# Side-chain replacements in a minibinder against a fascin-like protein

## The sequences and the site

The target was a fascin-like domain-containing protein from *Priestia aryabhattai*, possibly a single domain of it: MYYYDPYSNRYLDDSFINQRQTWRMALRGFNGKYVAAPDGGTHRQLIADRDVRDIWETFTLIQTPWEGRDRYALRTHNGTFVTADLANNGIVKADARHIGEWEIFRVHFFMWERRPRLALQADRGNGYYVSADPNKGYQLAADRPGVGEWERFGYEYF

The starting design was a minibinder of 63 residues: KKTVDLDKIFAAMSDDEFERLLQAFVEQYKKEQGASADDMDADEIMSQIKARMFRYLVALYQQ

In silico complex, binder last:
């Protein structure tokens, strides 16, 4: 299926958009630092503190259309899944071996000050948004009821 | 593969170019959904459309 794109002055083939269900990505906190899953995030909370993108900062964004059109999971390099640990104040780790309710996020894609950003909502859990809290060393937790500066993430695909 | 910096792409894009690109994706989404789009949450629809547009730009710039 095709439609005209005035930005590139070409007709778009929506196969670019519709065939992929996974995307390799990195996230940046509002501080401009990459989110890391130290050692894959199985024992340590995710944290937005890295200047350089390497293995710990590599995630796979996975569409979960059976959970809804804007529902996604994130997989670390180790193959485990990012989770909002609701039994532990929503701290964000990556110790899940399977995609359950705590691993499915509603991902809100939006523009902020002309820049693309996303917010991660623990929609199947406490309904809170993931923050990179500067008062907690930019460690990630699903602990905010709305999207403010700490909950706006930049991202890049690679 | 090449990293695509969406912040730089959109910083270089004029408001008119952005609105025209967004409208192209809105129109494509309406064709796909037909009448079922009328019952959907507008914020959810717009988030999905933007996600598609951003991923399209990544794919375009990685070529």
């Amino acid at each position: 299926m095709y439609y005209y794109d005035p930005y590139s002055n070409r007709y778009l083939d929506d196969s670019f958009i519709n065939q992929r269900q996974t995307w390799r990505m990195a996230l940046r906190g509002f501080n401009g630092k990459y989110v890391a899953a130290p050692d894959g995030g199985t024992h340590r909370q995710l944290i937005a503190d890295r200047d350089v993108r390497d293995i710990w900062e590599t995630f796979t964004l996975i569409q979960t259309p059976w959970e809804g059109r804007d529902r996604y999971a994130l997989r670390t390099h180790n193959g485990t899944f990012v989770t909002a640990d609701l039994a532990n104040n929503g701290i964000v780790k990556a110790d899940a071996r399977h995609i359950g309710e705590w691993e499915i996020f509603r991902v809100h894609f939006f523009m902020w000050e002309r820049r693309p950003r996303l917010a991660l909502q623990a929609d199947r859990g406490n309904g809170y948004y993931v923050s990179a809290d500067p008062n907690k060393g930019y460690q990630l937790a699903a602990d905010r009821p709305g999207v403010g500066e700490w909950e706006r993430f930049g991202y890049e695909y690679f | 593969k090449k990293t695509v910096d969406l912040d730089k792409i959109f910083a270089a894009m004029s408001d008119d170019e952005f609105e025209r690109l967004l409208q192209a994706f809105v129109e494509q989404y309406k064709k796909e959904q037909g009448a079922s789009a009328d019952d959907m949450d507008a914020d959810e629809i717009m988030s999905q459309i933007k996600a598609r547009m951003f991923r399209y730009l990544v794919a375009l710039y990685q070529q």

No binder was made or assayed, so every structure and outcome here is a prediction.

The site combined strand residues of the target, including F109, F110, M111, P116, Y155 and Y157, with charged loop residues such as R69, D70 and R114. Binder helices 1 and 4 lay against these strands, while helix 2 reached the target's N-terminal segment. Each round altered the working design, the best binder so far, and was judged against it.

## Round 1: L6M/A11D/A51G

The predicted verdict on L6M/A11D/A51G was an equivalent binder. M6 kept leucine's packing on target P116 and Y155 and added Y157, and D11 formed a new salt bridge with target R115. G51, lacking alanine's methyl group, only grazed target F109. Gains and losses may have cancelled, and the starting design was retained.

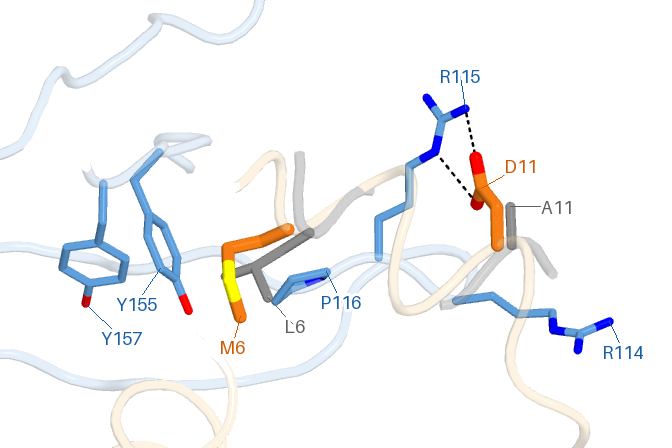
L6M/A11D near target R115, P116, Y155 and Y157, with old side chains gray, new ones orange and target residues blue. Only one of the repeated predictions is pictured each time, with dashes for its possible hydrogen bonds; the text counts only contacts that most of the models share.

## Round 2: T3N/V4E

Adding T3N/V4E was expected to weaken binding. T3 had hydrogen-bonded to target R53 and packed on E156, while V4 brushed E156 and Y157. The rejected variant could not be placed reliably, so repulsion between its E4 and target E156 remained conjecture.

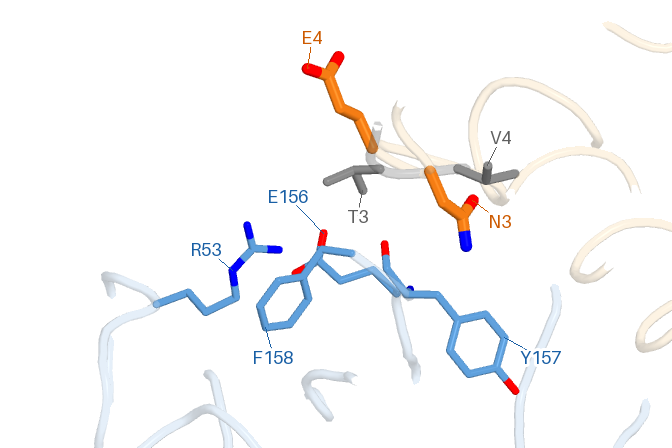
T3N/V4E with target R53, E156, Y157 and F158.

## Round 3: K2W/Q28V

Predicted binding after K2W/Q28V was weaker. K2 had skimmed target Y157 and F158, and Q28 had rested on target M1 and Y3. Without a dependable model of the complex, neither replacement could be blamed, and both were dropped.

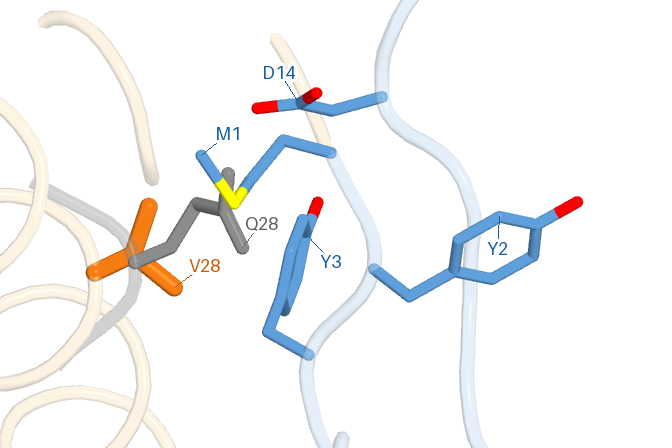
Q28V with target M1, Y3 and D14.

## Round 4: Y29F/Q33D

The Y29F/Q33D replacements left computed affinity about unchanged. Both original helix 2 residues had lightly touched target R69. F29 lost that contact, whereas D33 formed a salt bridge with it. Binder R52 also came near R69, perhaps offsetting the attraction. Neither replacement was kept.

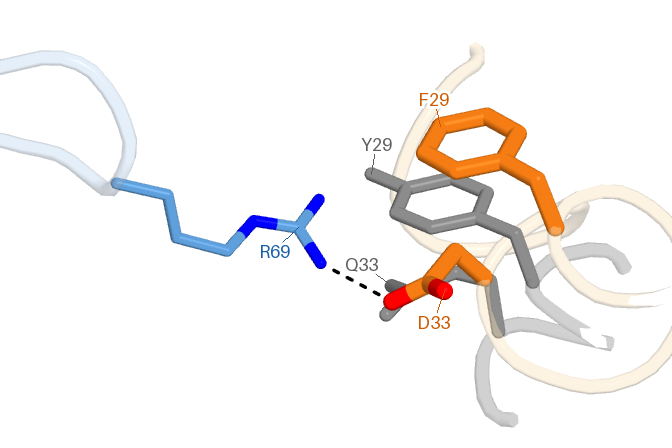
Y29F/Q33D beside target R69.

## Round 5: F18Q/Y61L

F18Q/Y61L was predicted to disfavor complex formation. F18 had packed on target M111, and Y61 had hydrogen-bonded to target Y7. Polar glutamine plausibly suited methionine less well than a ring did, but the discarded variant gave no trustworthy arrangement to examine.

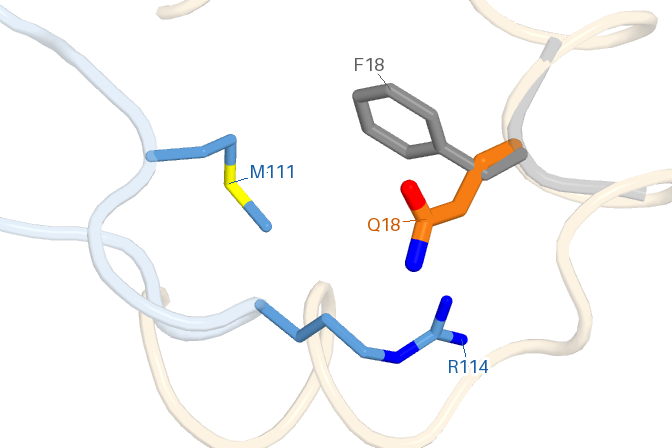
F18Q, overlaid on the earlier design's pose, with target M111 and R114.

## Round 6: V4T/M13E/E44M

For V4T/M13E/E44M, the modelled verdict was an impaired binder. V4 had lain at the edge of target Y157, M13 had packed on target Y7 and bonded through its backbone to R114, and E44 had sat against the like-charged target D70. The variant's placement was too uncertain to explain the loss, and it was set aside.

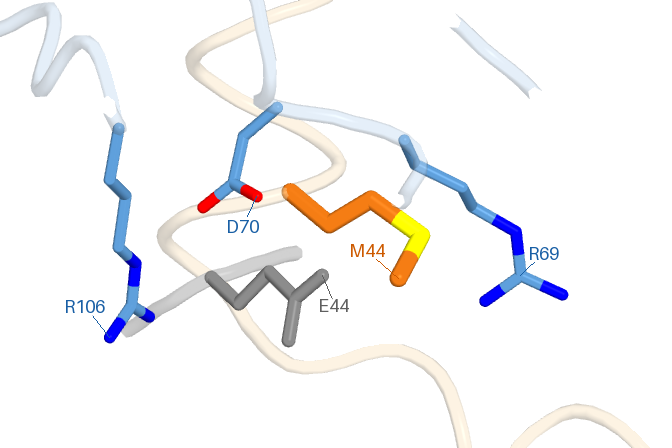
E44M, overlaid on the earlier design's pose, with target R69, D70 and R106.

## Round 7: Q33M/K50Y

Adding Q33M/K50Y was expected to make binding much tighter. K50, in helix 4, had packed only on target F110, whereas Y50 spread across F109, F110 and M111. A broad aromatic ring probably covered this nonpolar patch better than a flexible, charged lysine. M33 also settled against target R69, and the backbone of binder V4 hydrogen-bonded to that of target Y157. Although their shares could not be separated, both replacements entered the working design.

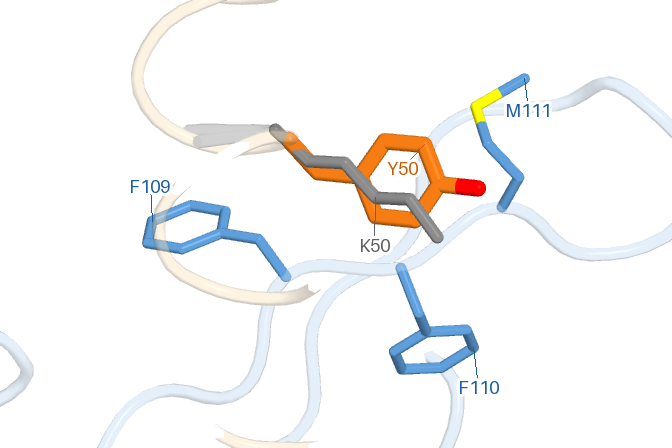
K50Y with target F109, F110 and M111.

## Round 8: L6M/Q28A/V58A

Computed binding after L6M/Q28A/V58A was about the same. M6 again extended to target Y157, which A58 still reached despite its smaller size. A28 retained only a faint contact with target Y3, suggesting that glutamine's packing there was dispensable. The working design stood.

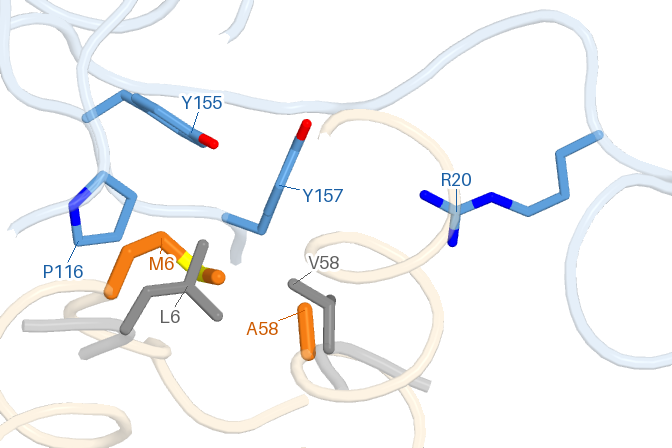
L6M/V58A with target P116, Y155 and Y157.

## Round 9: E44D/R55L

The E44D/R55L replacements compromised predicted affinity. D44 exchanged proximity to target D70 for a salt bridge with R106, an apparently favorable trade. L55 packed on target W23 and Y157 but could not reproduce arginine's hydrogen bond to target Y72, a possible cause of the decline. The pair was rejected.

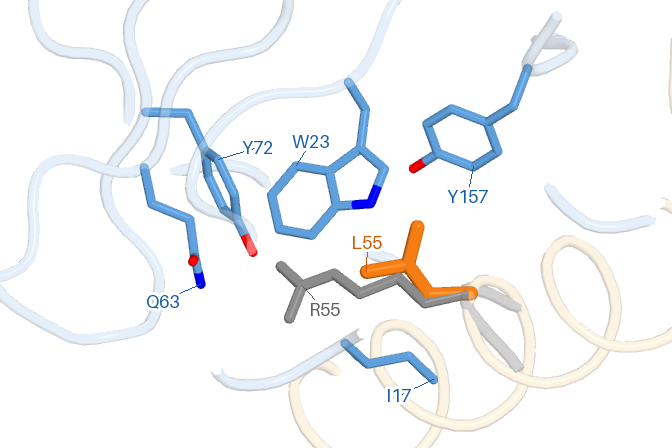
R55L with target W23, Y72 and Y157.

## Round 10: L6F/Y50N

L6F/Y50N was predicted to disfavor complex formation strongly. F6 added target Y157 to leucine's contacts. N50 hydrogen-bonded to the backbone of target F109 and packed on that residue, but abandoned F110 and M111. Uncovering this patch was the likelier cause, though the bulk of F6 may have contributed. Neither was carried forward.

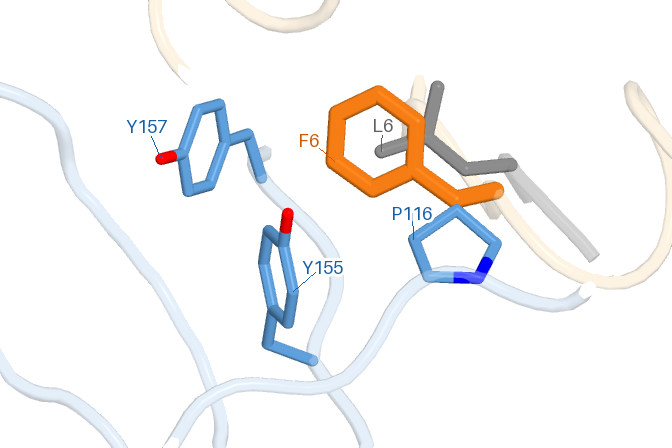
L6F with target P116, Y155 and Y157.

## Round 11: M13F/S14T/Q48L

The computed verdict on M13F/S14T/Q48L was a poorer binder. F13 preserved the contacts with target Y7 and R114, T14 still skimmed R114, and L48 packed on target R69 as glutamine had. These similar contacts did not explain the result, and the variant was dropped.

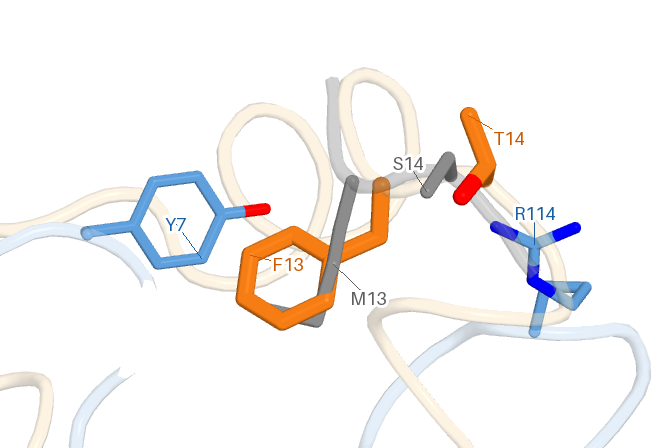
M13F/S14T with target Y7 and R114.

## Round 12: F18D/Y50W/R55L

Adding F18D/Y50W/R55L was expected to loosen binding. W50 covered the same target residues as tyrosine. D18 gained a salt bridge with target R114 but gave up packing on M111, and L55 again lacked the bond to target Y72. Either loss could have mattered, so tryptophan's own effect was unresolved. None was retained.

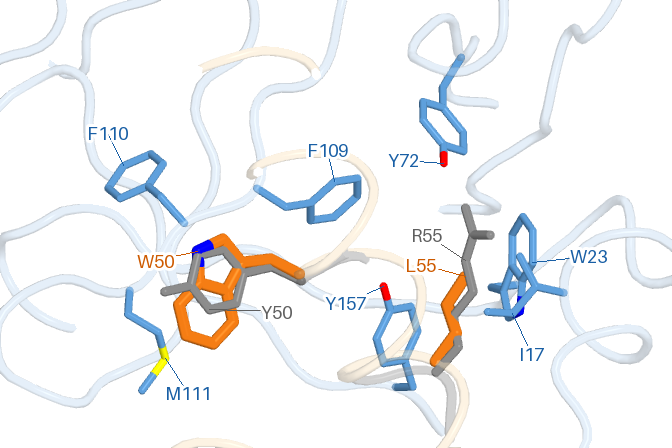
Y50W/R55L with target W23, Y72, F109, F110, M111 and Y157.

## Round 13: M33P/Y61F

Modelled binding after M33P/Y61F was essentially unchanged. P33 lost the packing on target R69, and F61 lost a marginal contact with target Y7. Binder D39 and E44 formed salt bridges with target R69 and R106, respectively, and may have compensated. The result nevertheless suggested that Y50 mattered more than M33 in round 7. The working design stayed.

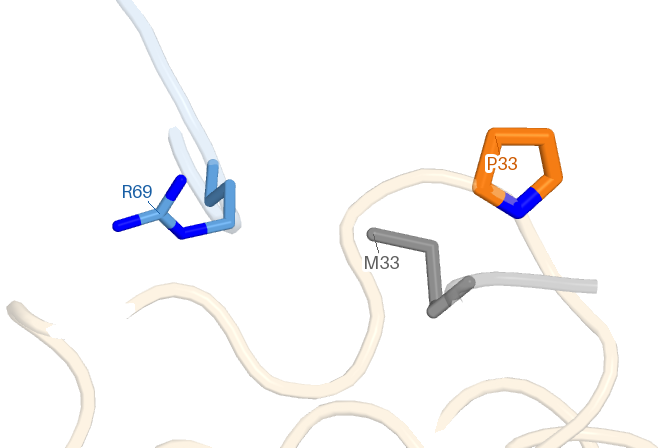
M33P beside target R69.

## Round 14: A24V/S47F/R55Y

The A24V/S47F/R55Y replacements sharply reduced predicted affinity. A24 had brushed target Y3, S47 had hydrogen-bonded to the backbone of target F109, and R55 had engaged target W23 and Y72. Phenylalanine could not supply serine's bond and might have crowded the strand, but the discarded variant had no reliable bound structure to confirm this.

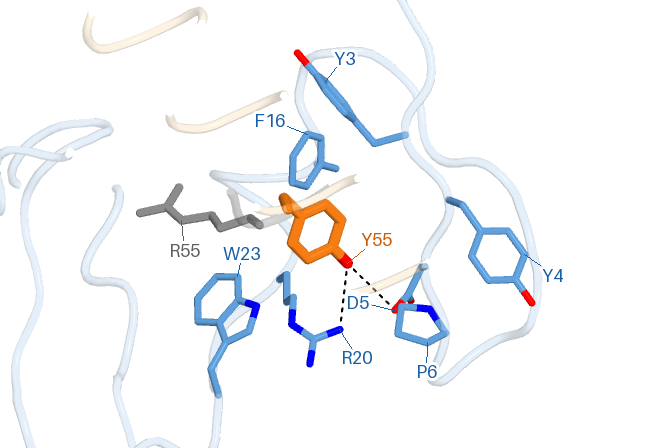
R55Y with target F16, R20, W23 and N-terminal residues Y3 to P6.

## Round 15: L22H/D41S/V58A

L22H/D41S/V58A was predicted to leave complex formation largely unaffected. Binder positions 22 and 41 had no lasting target contact before or after, and A58 again packed on target Y157, so a small side chain seemed sufficient there. The working design was unchanged.

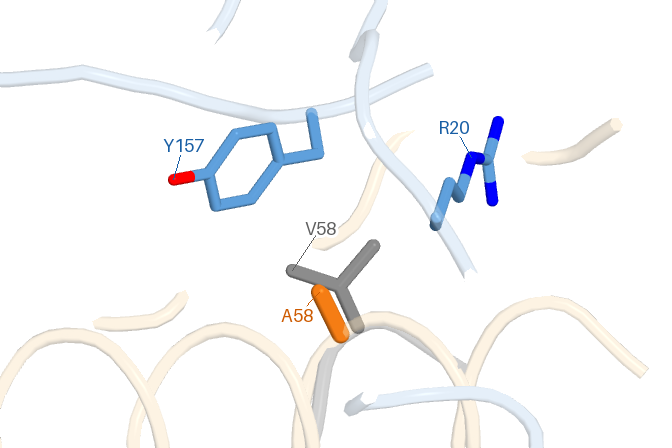
V58A with target R20 and Y157.

## Round 16: F25A/Q48N/R55Y

For F25A/Q48N/R55Y, the predicted verdict was a weaker binder. A25 lost phenylalanine's packing on target Y3 and I17, and N48 traded packing on target R69 for a hydrogen bond to D70. Y55 preserved the contacts with target W23 and Y72, so the decline arose either elsewhere or from another property of arginine, such as its charge. The variant was rejected.

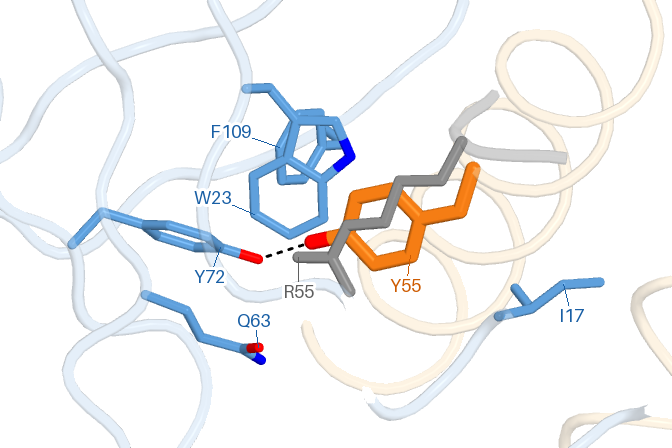
R55Y with target W23, Q63 and Y72.

## Round 17: L6E/F10G/Q48F

Adding L6E/F10G/Q48F was expected to weaken binding. E6 hydrogen-bonded to the backbone of target Y157 but left P116 and placed its charge beside E156. G10 lost the packing on target M111 and P116, while F48 still rested on target R69. Stripping nonpolar side chains from helix 1 probably did the harm, and glycine may also have destabilized it. None was kept.

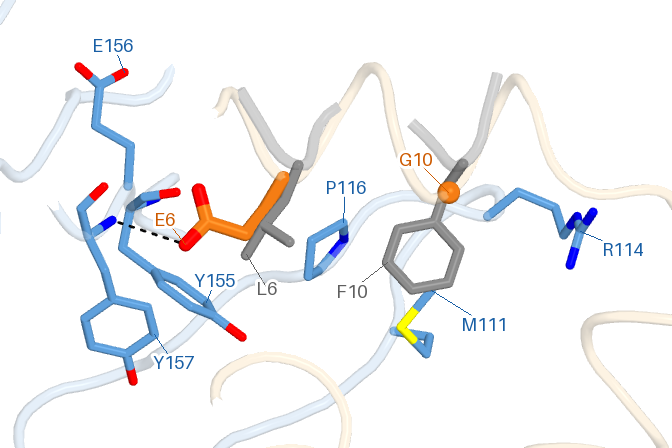
L6E/F10G with target M111, P116, Y155, E156 and Y157.

## Round 18: F10V/L21H/R52D

Predicted binding after F10V/L21H/R52D was stronger. Unlike glycine, V10 maintained the packing on target M111 and P116 and the backbone bond to R114, and it also packed on R114. H21 and D52 shed slight contacts with the target's N-terminal segment. Elsewhere, binder S47 packed on target F109, and R55 gained packing and a hydrogen bond with target Y157. Valine may have allowed a closer fit, though no replacement was isolated. This variant became the working design.

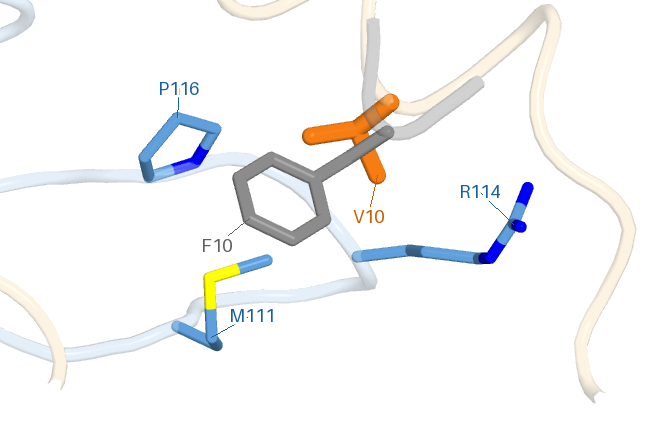
F10V with target M111, R114 and P116.

## The final design

The best design overall carried F10V/L21H/Q33M/K50Y/R52D, had a confidently modelled interface and was predicted to bind far better than the start: KKTVDLDKIVAAMSDDEFERHLQAFVEQYKKEMGASADDMDADEIMSQIYADMFRYLVALYQQ

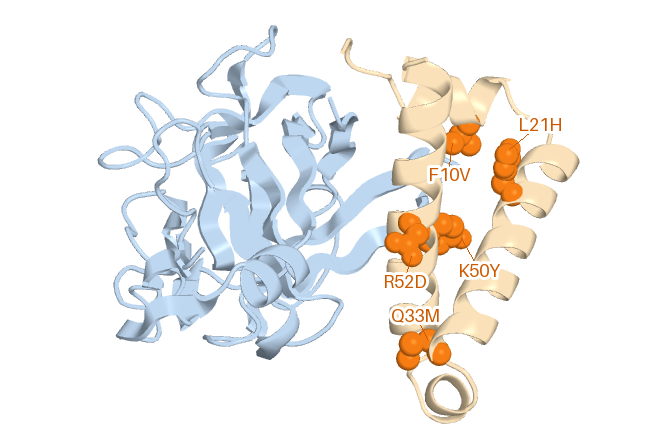
The final complex, with the target pale blue, the binder pale orange and side chains that differ from the start as orange spheres.

## What the target wants from a binder

The predictions favored nonpolar coverage of target F109, F110, M111 and P116. The best-supported feature was an aromatic residue at binder position 50, with tyrosine in the best design. Around it, binder A51, F54 and F18 completed the cover, together with a nonpolar side chain at 10, where valine sufficed, and leucine or methionine at 6.

Polar contacts bordered this patch: binder S47 bonded to the target's F109 backbone, D7 and D15 paired with target R117 and R114, and R55 engaged target W23, Y72 and Y157. Every variant replacing binder V4, M13, F18, Q48 or R55 fared worse, although always alongside other changes, so retaining them was the cautious choice. Binder positions 22, 33, 41 and 58 appeared more tolerant.

The predictions argued against small or polar residues over the nonpolar patch, and against relying on added salt bridges, which often appeared without any computed gain in binding.